The target is 8-oxo-dGTP diphosphatase from Gammaproteobacteria.

Target sequence: MKVVHVAVGVISRGTDIFITLRPDNVHQGGKWEFPGGKVEEGETLLEALSRELAEEVGIDVISTQPITIITHDYGDKIVKLDVHSVSEFTGEPHGKEGQLSKWINVHQLDASDFPEANVPIITALKQQ

Starting minibinder sequence: NNEEIQAILKVLTEIIQMLEEIIDDLLRQAHQVPPGSEEAQRLKRQVERARRMKFFFKRLYYAFYNLQ

Computed backbone of the complex, before any changes:
């Protein structure tokens, strides 16, 4: 059994949240997600999130605050989503890798537009 | 329904996954040698190269993905 630790960044500007389109090998295009990626060997959560957000969306993270940790069991692996808010950063978020991206009001987030594993993130954001 | 594009996306996904595994392995090796050693520095440079390759292939993936 494999455990994957994933840093997830909820980039915010006021009540607007920055989201990106997820790449996949099962052709699940059209699903949105929060940018982030695997925490690599020897990285702290902040180091991983800072590296991933600079690479994926072109921002320099100043600080983060924890929101929640979500564990999802896929049978062959367990994914631990370590979710932090990112409201202090420099640069303008964009799809630096060529991915589609947008700002969306937190109240307009629709859980059906996200993978099932991310639904608890949407719930947590809407309860703030 | 672009059969060729789907085949390309599948290959790119496999390449990206392989690069992630390579990066993980290189980082594990780097943690097994003295910090600051020549070997540690060489491994870190290999990680940087693999990350640049991963970024390139991710950009290529999205370029083809966006043609659909």
């Amino acid at each position: 059994m494999k455990v994957v630790h994933v840093a997830v960044g909820v980039i915010s500007r006021g009540t607007d949240i920055f989201i990106t389109l997820r790449p996949d090998n099962v052709h699940q295009g059209g699903k949105w997600e929060f940018p982030g990626g695997k925490v690599e060997e020897g990285e702290t959560l902040l180091e991983a999130l800072s590296r991933e957000l600079a690479e994926e969306v072109g921002i320099d993270v100043i600080s983060t605050q924890p929101i929640t940790i979500i564990t999802h069991d896929y049978g062959d692996k367990i994914v631990k989503l370590d979710v932090h808010s990112v409201s202090e950063f420099t640069g303008e978020p964009h799809g630096k890798e060529g991915q589609l991206s947008k700002w969306i009001n937190v109240h307009q987030l629709d859980a059906s537009d996200f993978p099932e594993a991310n639904v608890p993130i949407i719930t947590a954001l809407k309860q703030q | 329904n672009n059969e060729e594009i789907q085949a390309i996306l599948k290959v790119l996904t496999e390449i990206i996954q392989m690069l992630e595994e390579i990066i993980d392995d290189l980082l594990r090796q780097a943690h097994q040698v003295p910090p600051g050693s020549e070997e540690a520095q060489r491994l870190k440079r290999q990680v940087e190269r693999a990350r640049r390759m991963k970024f390139f292939f991710k950009r290529l993936y999205y370029a083809f993905y966006n043609l659909q």

All structures and binding outcomes here are computed predictions, not measurements.

## Step 1: H31N

Problem: Binder H31, in helix 1, rests against target E41 and hydrogen-bonds to its backbone. Is the H31N variant predicted to bind worse than the starting design?

Solution: No, it is about equivalent. N31 keeps the contact with E41 but loses the hydrogen bond, which suggests that this bond contributes little. The starting design remains the running best.

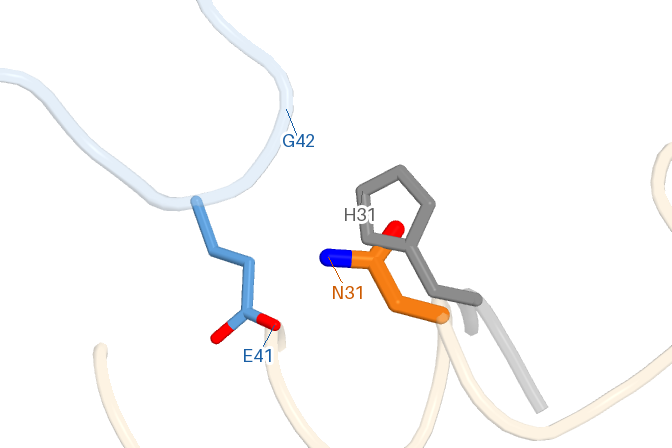
H31N is shown near target E41 and G42, with the old side chain gray, the new one orange and target residues blue. These views use one predicted model apiece and draw its polar contacts as dashes; only those that persist from model to model count as bonds in the text.

## Step 2: R59F

Problem: Binder R59, in helix 2, lies against target E97. What happens to predicted binding in the R59F variant?

Solution: It likely goes down, and the edit is dropped. The variant has no reliable placement on the target. An uncharged ring is probably a poorer neighbour for the acidic E97 than a flexible, positive arginine.

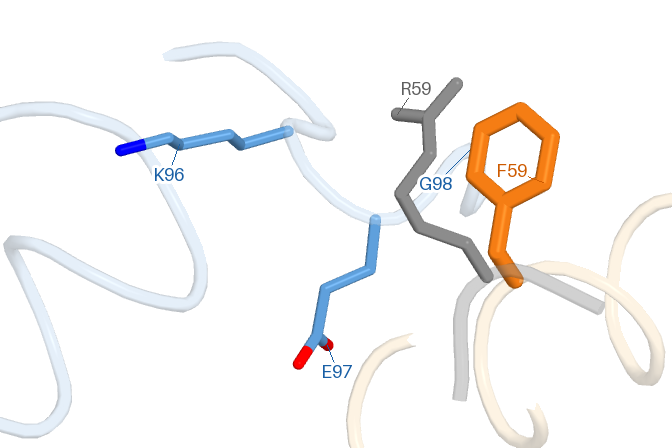
R59F is shown with target K96, E97 and G98.

## Step 3: L27F/K58L

Problem: Binder L27, in helix 1, touches target E40, while K58, in helix 2, packs against target E97 and forms a salt bridge with it. Say whether L27F/K58L raises predicted binding.

Solution: It doesn't; it lowers it sharply, and the pair is dropped. No dependable complex emerges. Leucine cannot make the salt bridge, and phenylalanine may crowd E40, but the two effects cannot be separated.

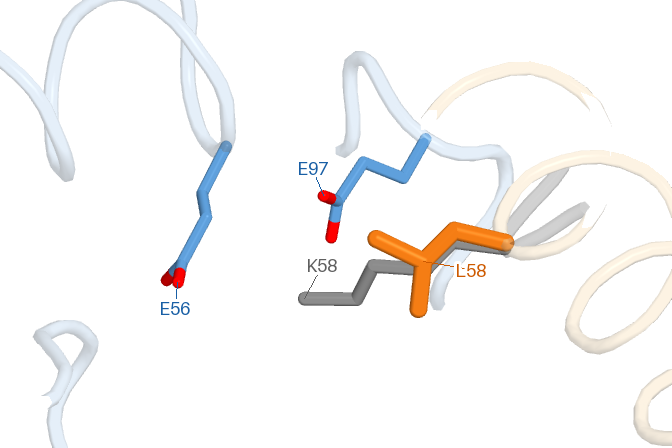
K58L is shown near target E56 and E97, with the variant laid onto the earlier design's pose.

## Step 4: D24S

Problem: Binder D24, in helix 1, has no lasting contact with the target. Summarise the predicted binding consequence of D24S.

Solution: Enhanced binding. S24 hydrogen-bonds to target K38 and E40. Binder R51 gives up its salt bridge to E40 and settles against the target's own R51. A small, neutral hydroxyl probably suits this spot because it can partner both a basic and an acidic residue, whereas aspartate would repel E40. The D24S variant becomes the running best.

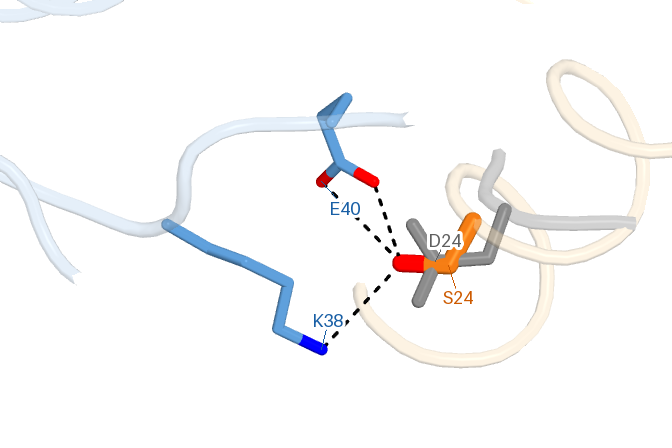
D24S is shown with target K38 and E40.

## Step 5: R51A/K58I

Problem: In helix 2, binder R51 lies against target R51 despite their like charges, and binder K58 forms its salt bridge with target E97. If R51A/K58I went into the binder, would the modelled complex be more or less stable?

Solution: Much less stable, so neither edit is kept. The variant cannot be placed with confidence. Any relief from separating the positive charges seems outweighed by the loss of arginine's packing, lysine's salt bridge, or both.

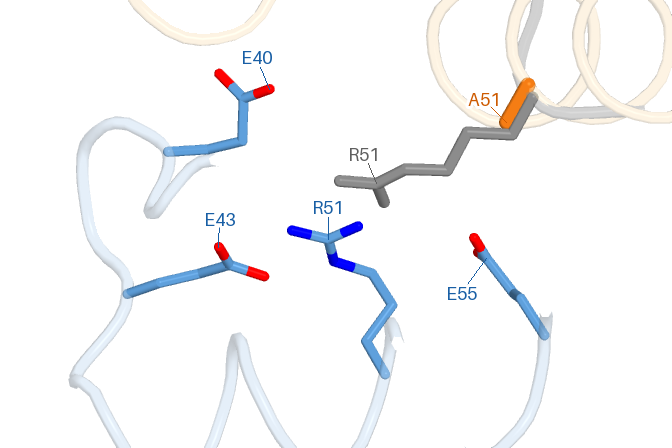
R51A is shown near target E40, E43, R51 and E55, with the variant laid onto the earlier design's pose.

## Step 6: S24D/L27M

Problem: In helix 1, binder S24 hydrogen-bonds to target K38 and E40, and binder L27 touches E40. Is the S24D/L27M variant predicted to bind worse than the running best?

Solution: Yes, it is worse, and it is set aside. D24 forms a salt bridge with K38, M27 reaches target E40 and E41, and binder R51 regains its salt bridge to E40. These gains apparently do not repay the loss of serine's hydrogen bonds, though methionine may share responsibility.

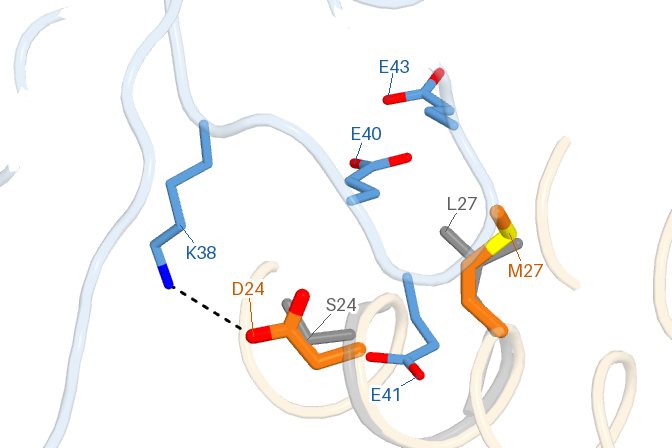
S24D/L27M is shown with target K38, E40, E41 and E43.

## Step 7: Y65H

Problem: Binder Y65, near the end of helix 2, rests on P23 in a target loop. What happens to predicted binding in the Y65H variant?

Solution: It likely goes down, so Y65 stays. H65 still touches P23, and the contacts alone do not explain the decline. A smaller, more polar ring may cover the proline less well.

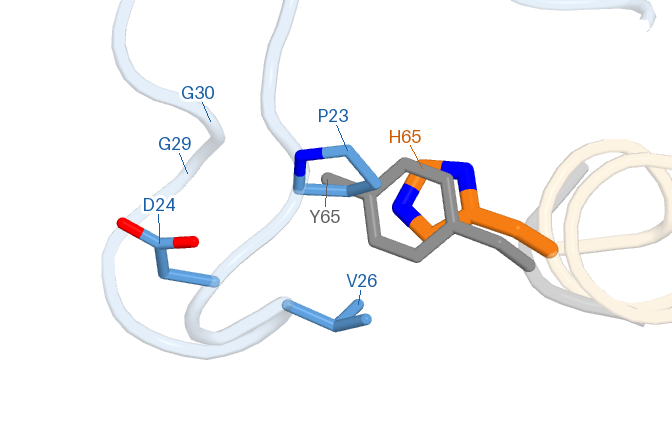
Y65H is shown with target P23, D24, V26, G29 and G30.

## Step 8: L27R/Y65F

Problem: Binder L27 meets target E40 from helix 1, and binder Y65 meets target P23 from helix 2. Say whether L27R/Y65F raises predicted binding.

Solution: It doesn't; it lowers it, and the pair is dropped. The binder shifts on the target. R27 touches E40 and forms a salt bridge with target E55, but also presses against the positive target R51. F65 moves to target L21, G29 and L100, and binder Y62 loses P23. The long, charged arginine may pull the binder out of position, although neither edit is tested alone.

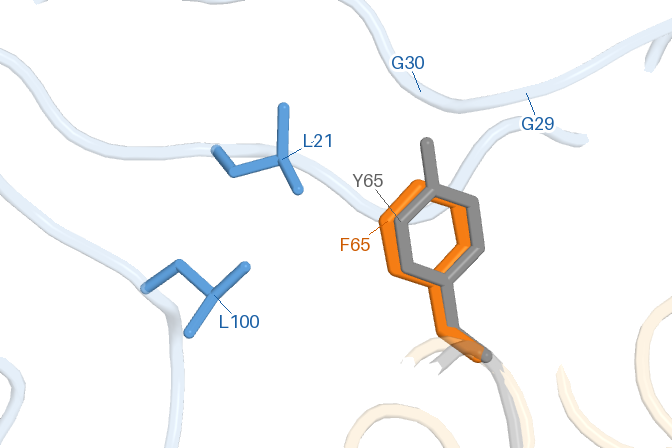
Y65F is shown near target L21, G29, G30 and L100, with the old binder laid onto the new pose.

## Step 9: R51W

Problem: Binder R51, in helix 2, packs against the like-charged R51 of a target helix. Summarise the predicted binding consequence of R51W.

Solution: Greatly reduced binding, with no trustworthy pose, so arginine stays. Target R51 has the acidic E40, E43 and E55 nearby, so the patch as a whole may welcome a positive, flexible side chain more than a bulky, neutral ring.

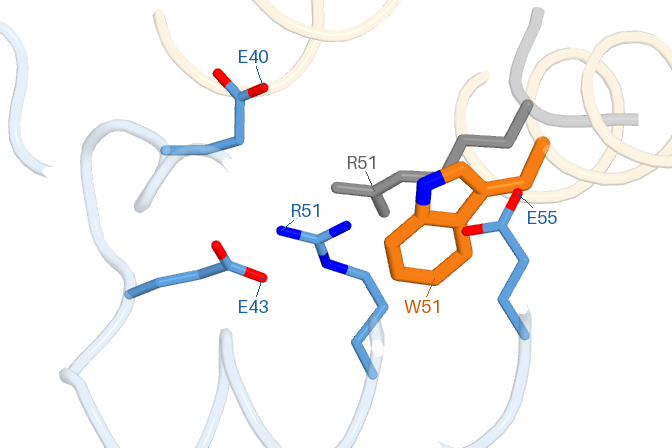
R51W is shown with target E40, E43, R51 and E55.

## Step 10: K58R/Y65T

Problem: Along helix 2, binder K58 forms a salt bridge with target E97, and binder Y65 lies on target P23. If K58R/Y65T went into the binder, would the modelled complex be more or less stable?

Solution: Much less stable, and both edits are discarded. No convincing pose is found. Arginine keeps the charge but changes its shape and reach, while threonine removes the ring that covers P23. Either could be responsible.

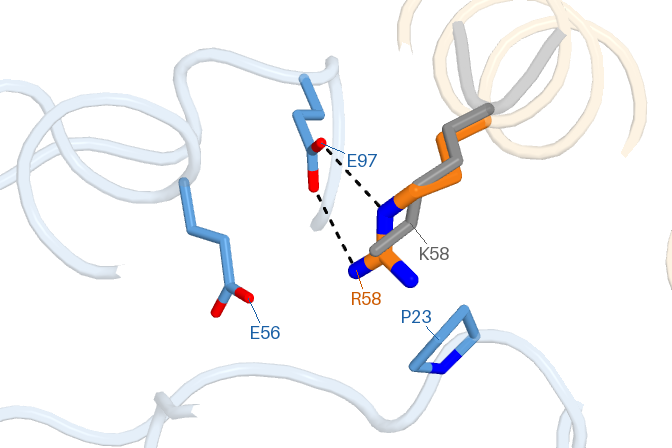
K58R is shown with target P23, E56 and E97.

## Step 11: S24D/H31R

Problem: In helix 1, binder S24 hydrogen-bonds to target K38 and E40, and binder H31 leans on target E41. Is the S24D/H31R variant predicted to bind worse than the running best?

Solution: Yes, it is worse, and the running best stands. D24 now touches only E41. Salt bridges form from binder R31, R51 and K58 to target E41, E40 and E56 respectively, while binder K54 approaches the like-charged target R51. Exposed salt bridges often add little, and here they may not offset the loss of serine's hydrogen bonds.

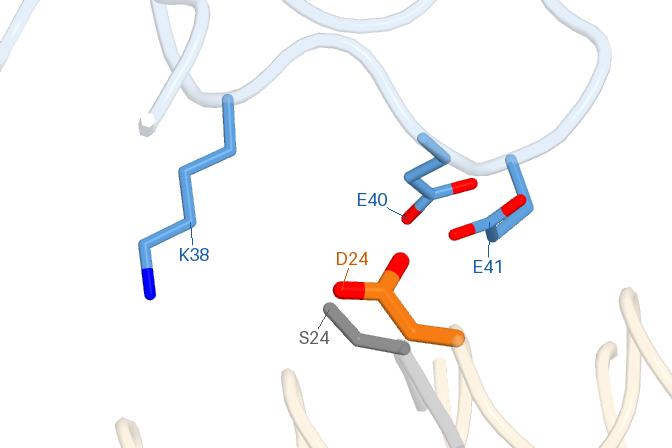
S24D is shown with target K38, E40 and E41.

## Step 12: Y62W

Problem: Binder Y62, in helix 2, spans two target loops, touching P23 on one and E97, G98 and Q99 on the other. What happens to predicted binding in the Y62W variant?

Solution: It likely stays put, and Y62 is retained. W62 keeps those contacts and adds target L21 and R22. However, binder Y65 moves from P23 to L21, and binder N66 loses its hydrogen bond to the backbone of G98. Gains and losses seem to cancel.

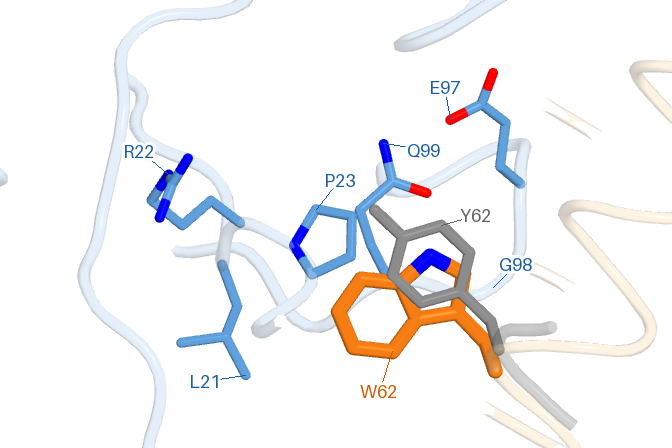
Y62W is shown with target L21, R22, P23, E97, G98 and Q99.

## Step 13: Q6V

Problem: Binder Q6, early in helix 1, only grazes target N25. Say whether Q6V raises predicted binding.

Solution: It doesn't; it lowers it, and Q6 stays. V6 packs against target V26, a contact that does not explain the decline. One possibility is that valine, branched close to the backbone, suits the helix less well than glutamine.

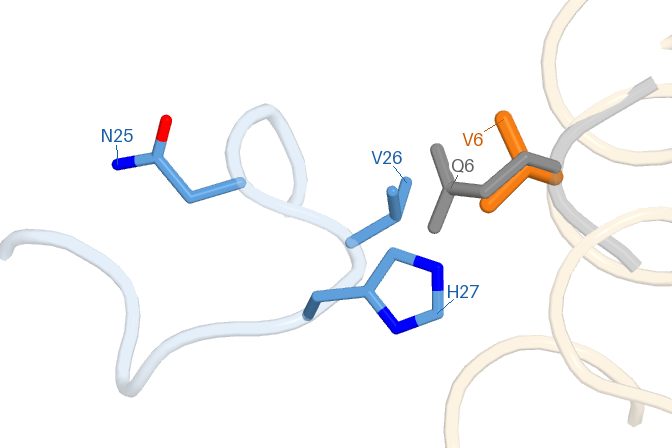
Q6V is shown with target N25, V26 and H27.

## Step 14: L27A/Y65F

Problem: Binder L27, in helix 1, sits against target E40, and binder Y65, in helix 2, against target P23. Summarise the predicted binding consequence of L27A/Y65F.

Solution: Greatly enhanced binding, making this the running best. A27 still touches E40, F65 lies against target D24, and binder R28 gains contact with target E41. This variant differs from that of step 8 only at position 27, so alanine is clearly preferred to arginine alongside F65. A small side chain may let helix 1 sit closer to the acidic loop. How much F65 contributes is unknown.

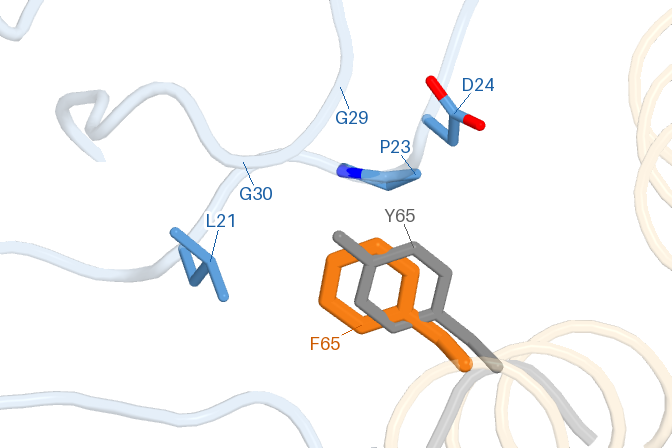
Y65F is shown with target L21, P23, D24, G29 and G30.

## Step 15: F55D

Problem: Binder F55, in helix 2, packs against target K96 and E97. If F55D went into the binder, would the modelled complex be more or less stable?

Solution: Much less stable, so F55 stays. D55 puts a negative charge beside E97, the binder shifts, and binder R28 loses target E41. The edit probably costs twice, removing a ring that covers the nonpolar stems of K96 and E97 and adding repulsion.

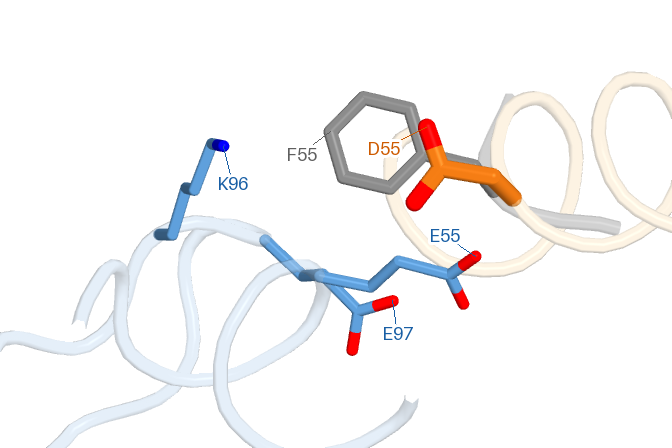
F55D is shown with target E55, K96 and E97.

## Step 16: Y61L/F65W

Problem: In helix 2, binder Y61 rests on target P23 and hydrogen-bonds to the backbone of target D24, which binder F65 also touches. Is the Y61L/F65W variant predicted to bind worse than the running best?

Solution: No, it is better, and it becomes the running best. L61 keeps P23 but loses the hydrogen bond. W65 spreads across target L21, R22, P23, G29 and G30. The glycines, lacking side chains, plausibly let a broad ring lie close to the backbone, and the smaller leucine may make room for it. The credit belongs to the pair.

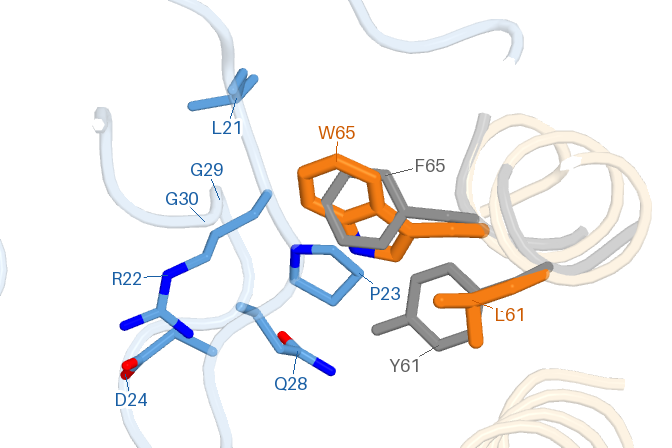
Y61L/F65W is shown with target L21, R22, P23, D24, Q28, G29 and G30.

## Step 17: R28N/W65L

Problem: Binder R28, in helix 1, just brushes target E41, while W65, in helix 2, covers target L21, R22, P23, G29 and G30. What happens to predicted binding in the R28N/W65L variant?

Solution: It likely falls steeply, and the pair is dropped. N28 touches E41, but L65 reaches only P23, and binder N66 loses its hydrogen bond to the target G98 backbone. The lost aromatic surface is the likelier cause, though removing a positive charge near E41 may also matter.

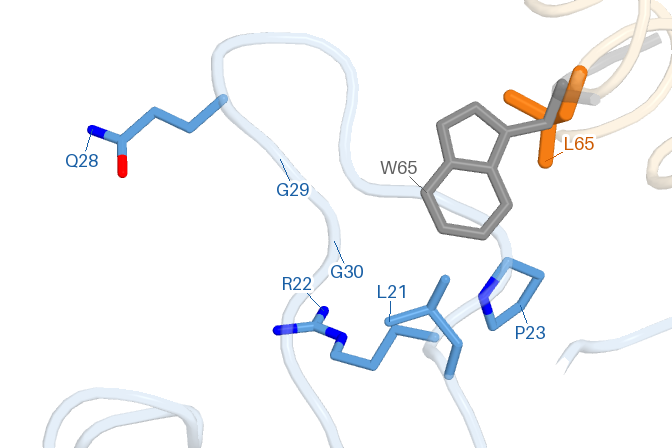
W65L is shown with target L21, R22, P23, Q28, G29 and G30.

## Step 18: S24D

Problem: Binder S24, in helix 1, still hydrogen-bonds to target K38 and E40. Say whether S24D alone raises predicted binding.

Solution: It doesn't; it lowers it, and serine is kept. D24 loses those hydrogen bonds and brings its negative charge close to E40, and binder I23 loses contact with E40. This single edit supports the inference from steps 4, 6 and 11 that a neutral hydroxyl fits here better than an acid.

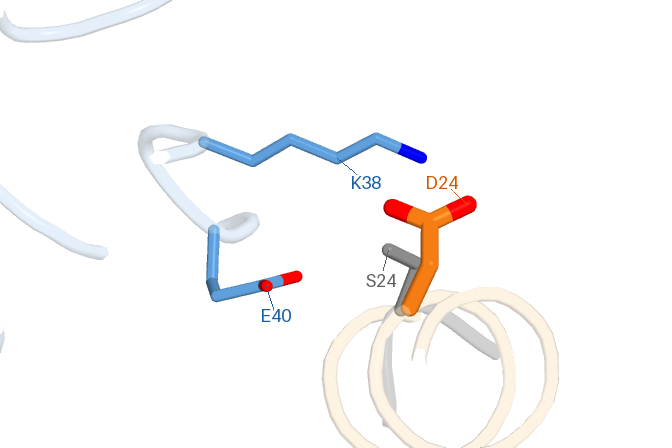
S24D is shown with target K38 and E40.

## What this target wants

The overall best is the design from step 16, carrying D24S/L27A/Y61L/Y65W. It is predicted to bind far better than the starting design, with a confidently modelled interface.

Final sequence: NNEEIQAILKVLTEIIQMLEEIISDLARQAHQVPPGSEEAQRLKRQVERARRMKFFFKRLLYAFWNLQ

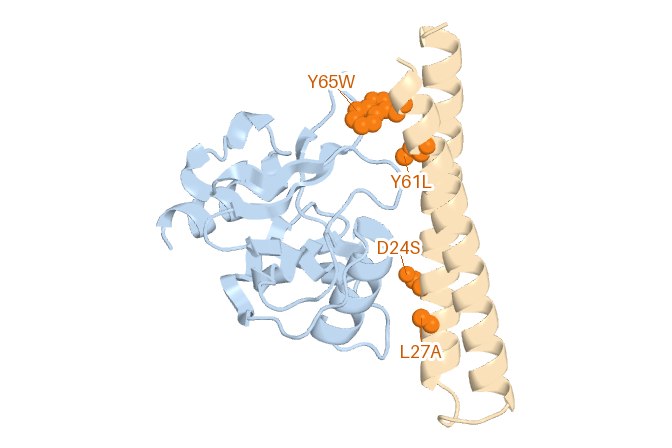
The final complex is shown with the target pale blue, the binder pale orange and the side chains that differ from the start as orange spheres.

On binder helix 1, which faces target K38, E40 and E41, the predictions favor small, neutral side chains: serine at 24 for hydrogen bonding, and alanine at 27, tested only alongside an edit at 65. Binder I23 and H31 add packing, and position 31 also tolerates asparagine.

On helix 2, they favor keeping R51 against the target's mixed charges, and F55, K58 and R59 around target E97. Every variant that changes K58 is predicted to bind far worse, though each carries a second edit. Around target P23, they favor an aromatic ring at 62 and tryptophan at 65 paired with leucine at 61, with N66 hydrogen-bonding to the target G98 backbone.

The predictions argue against acids at binder positions 24 and 55, aromatic replacements for R51 or R59, smaller non-aromatic residues or histidine at 65, and valine at 6. Extra salt bridges are no guarantee of better predicted binding, even on this highly charged surface.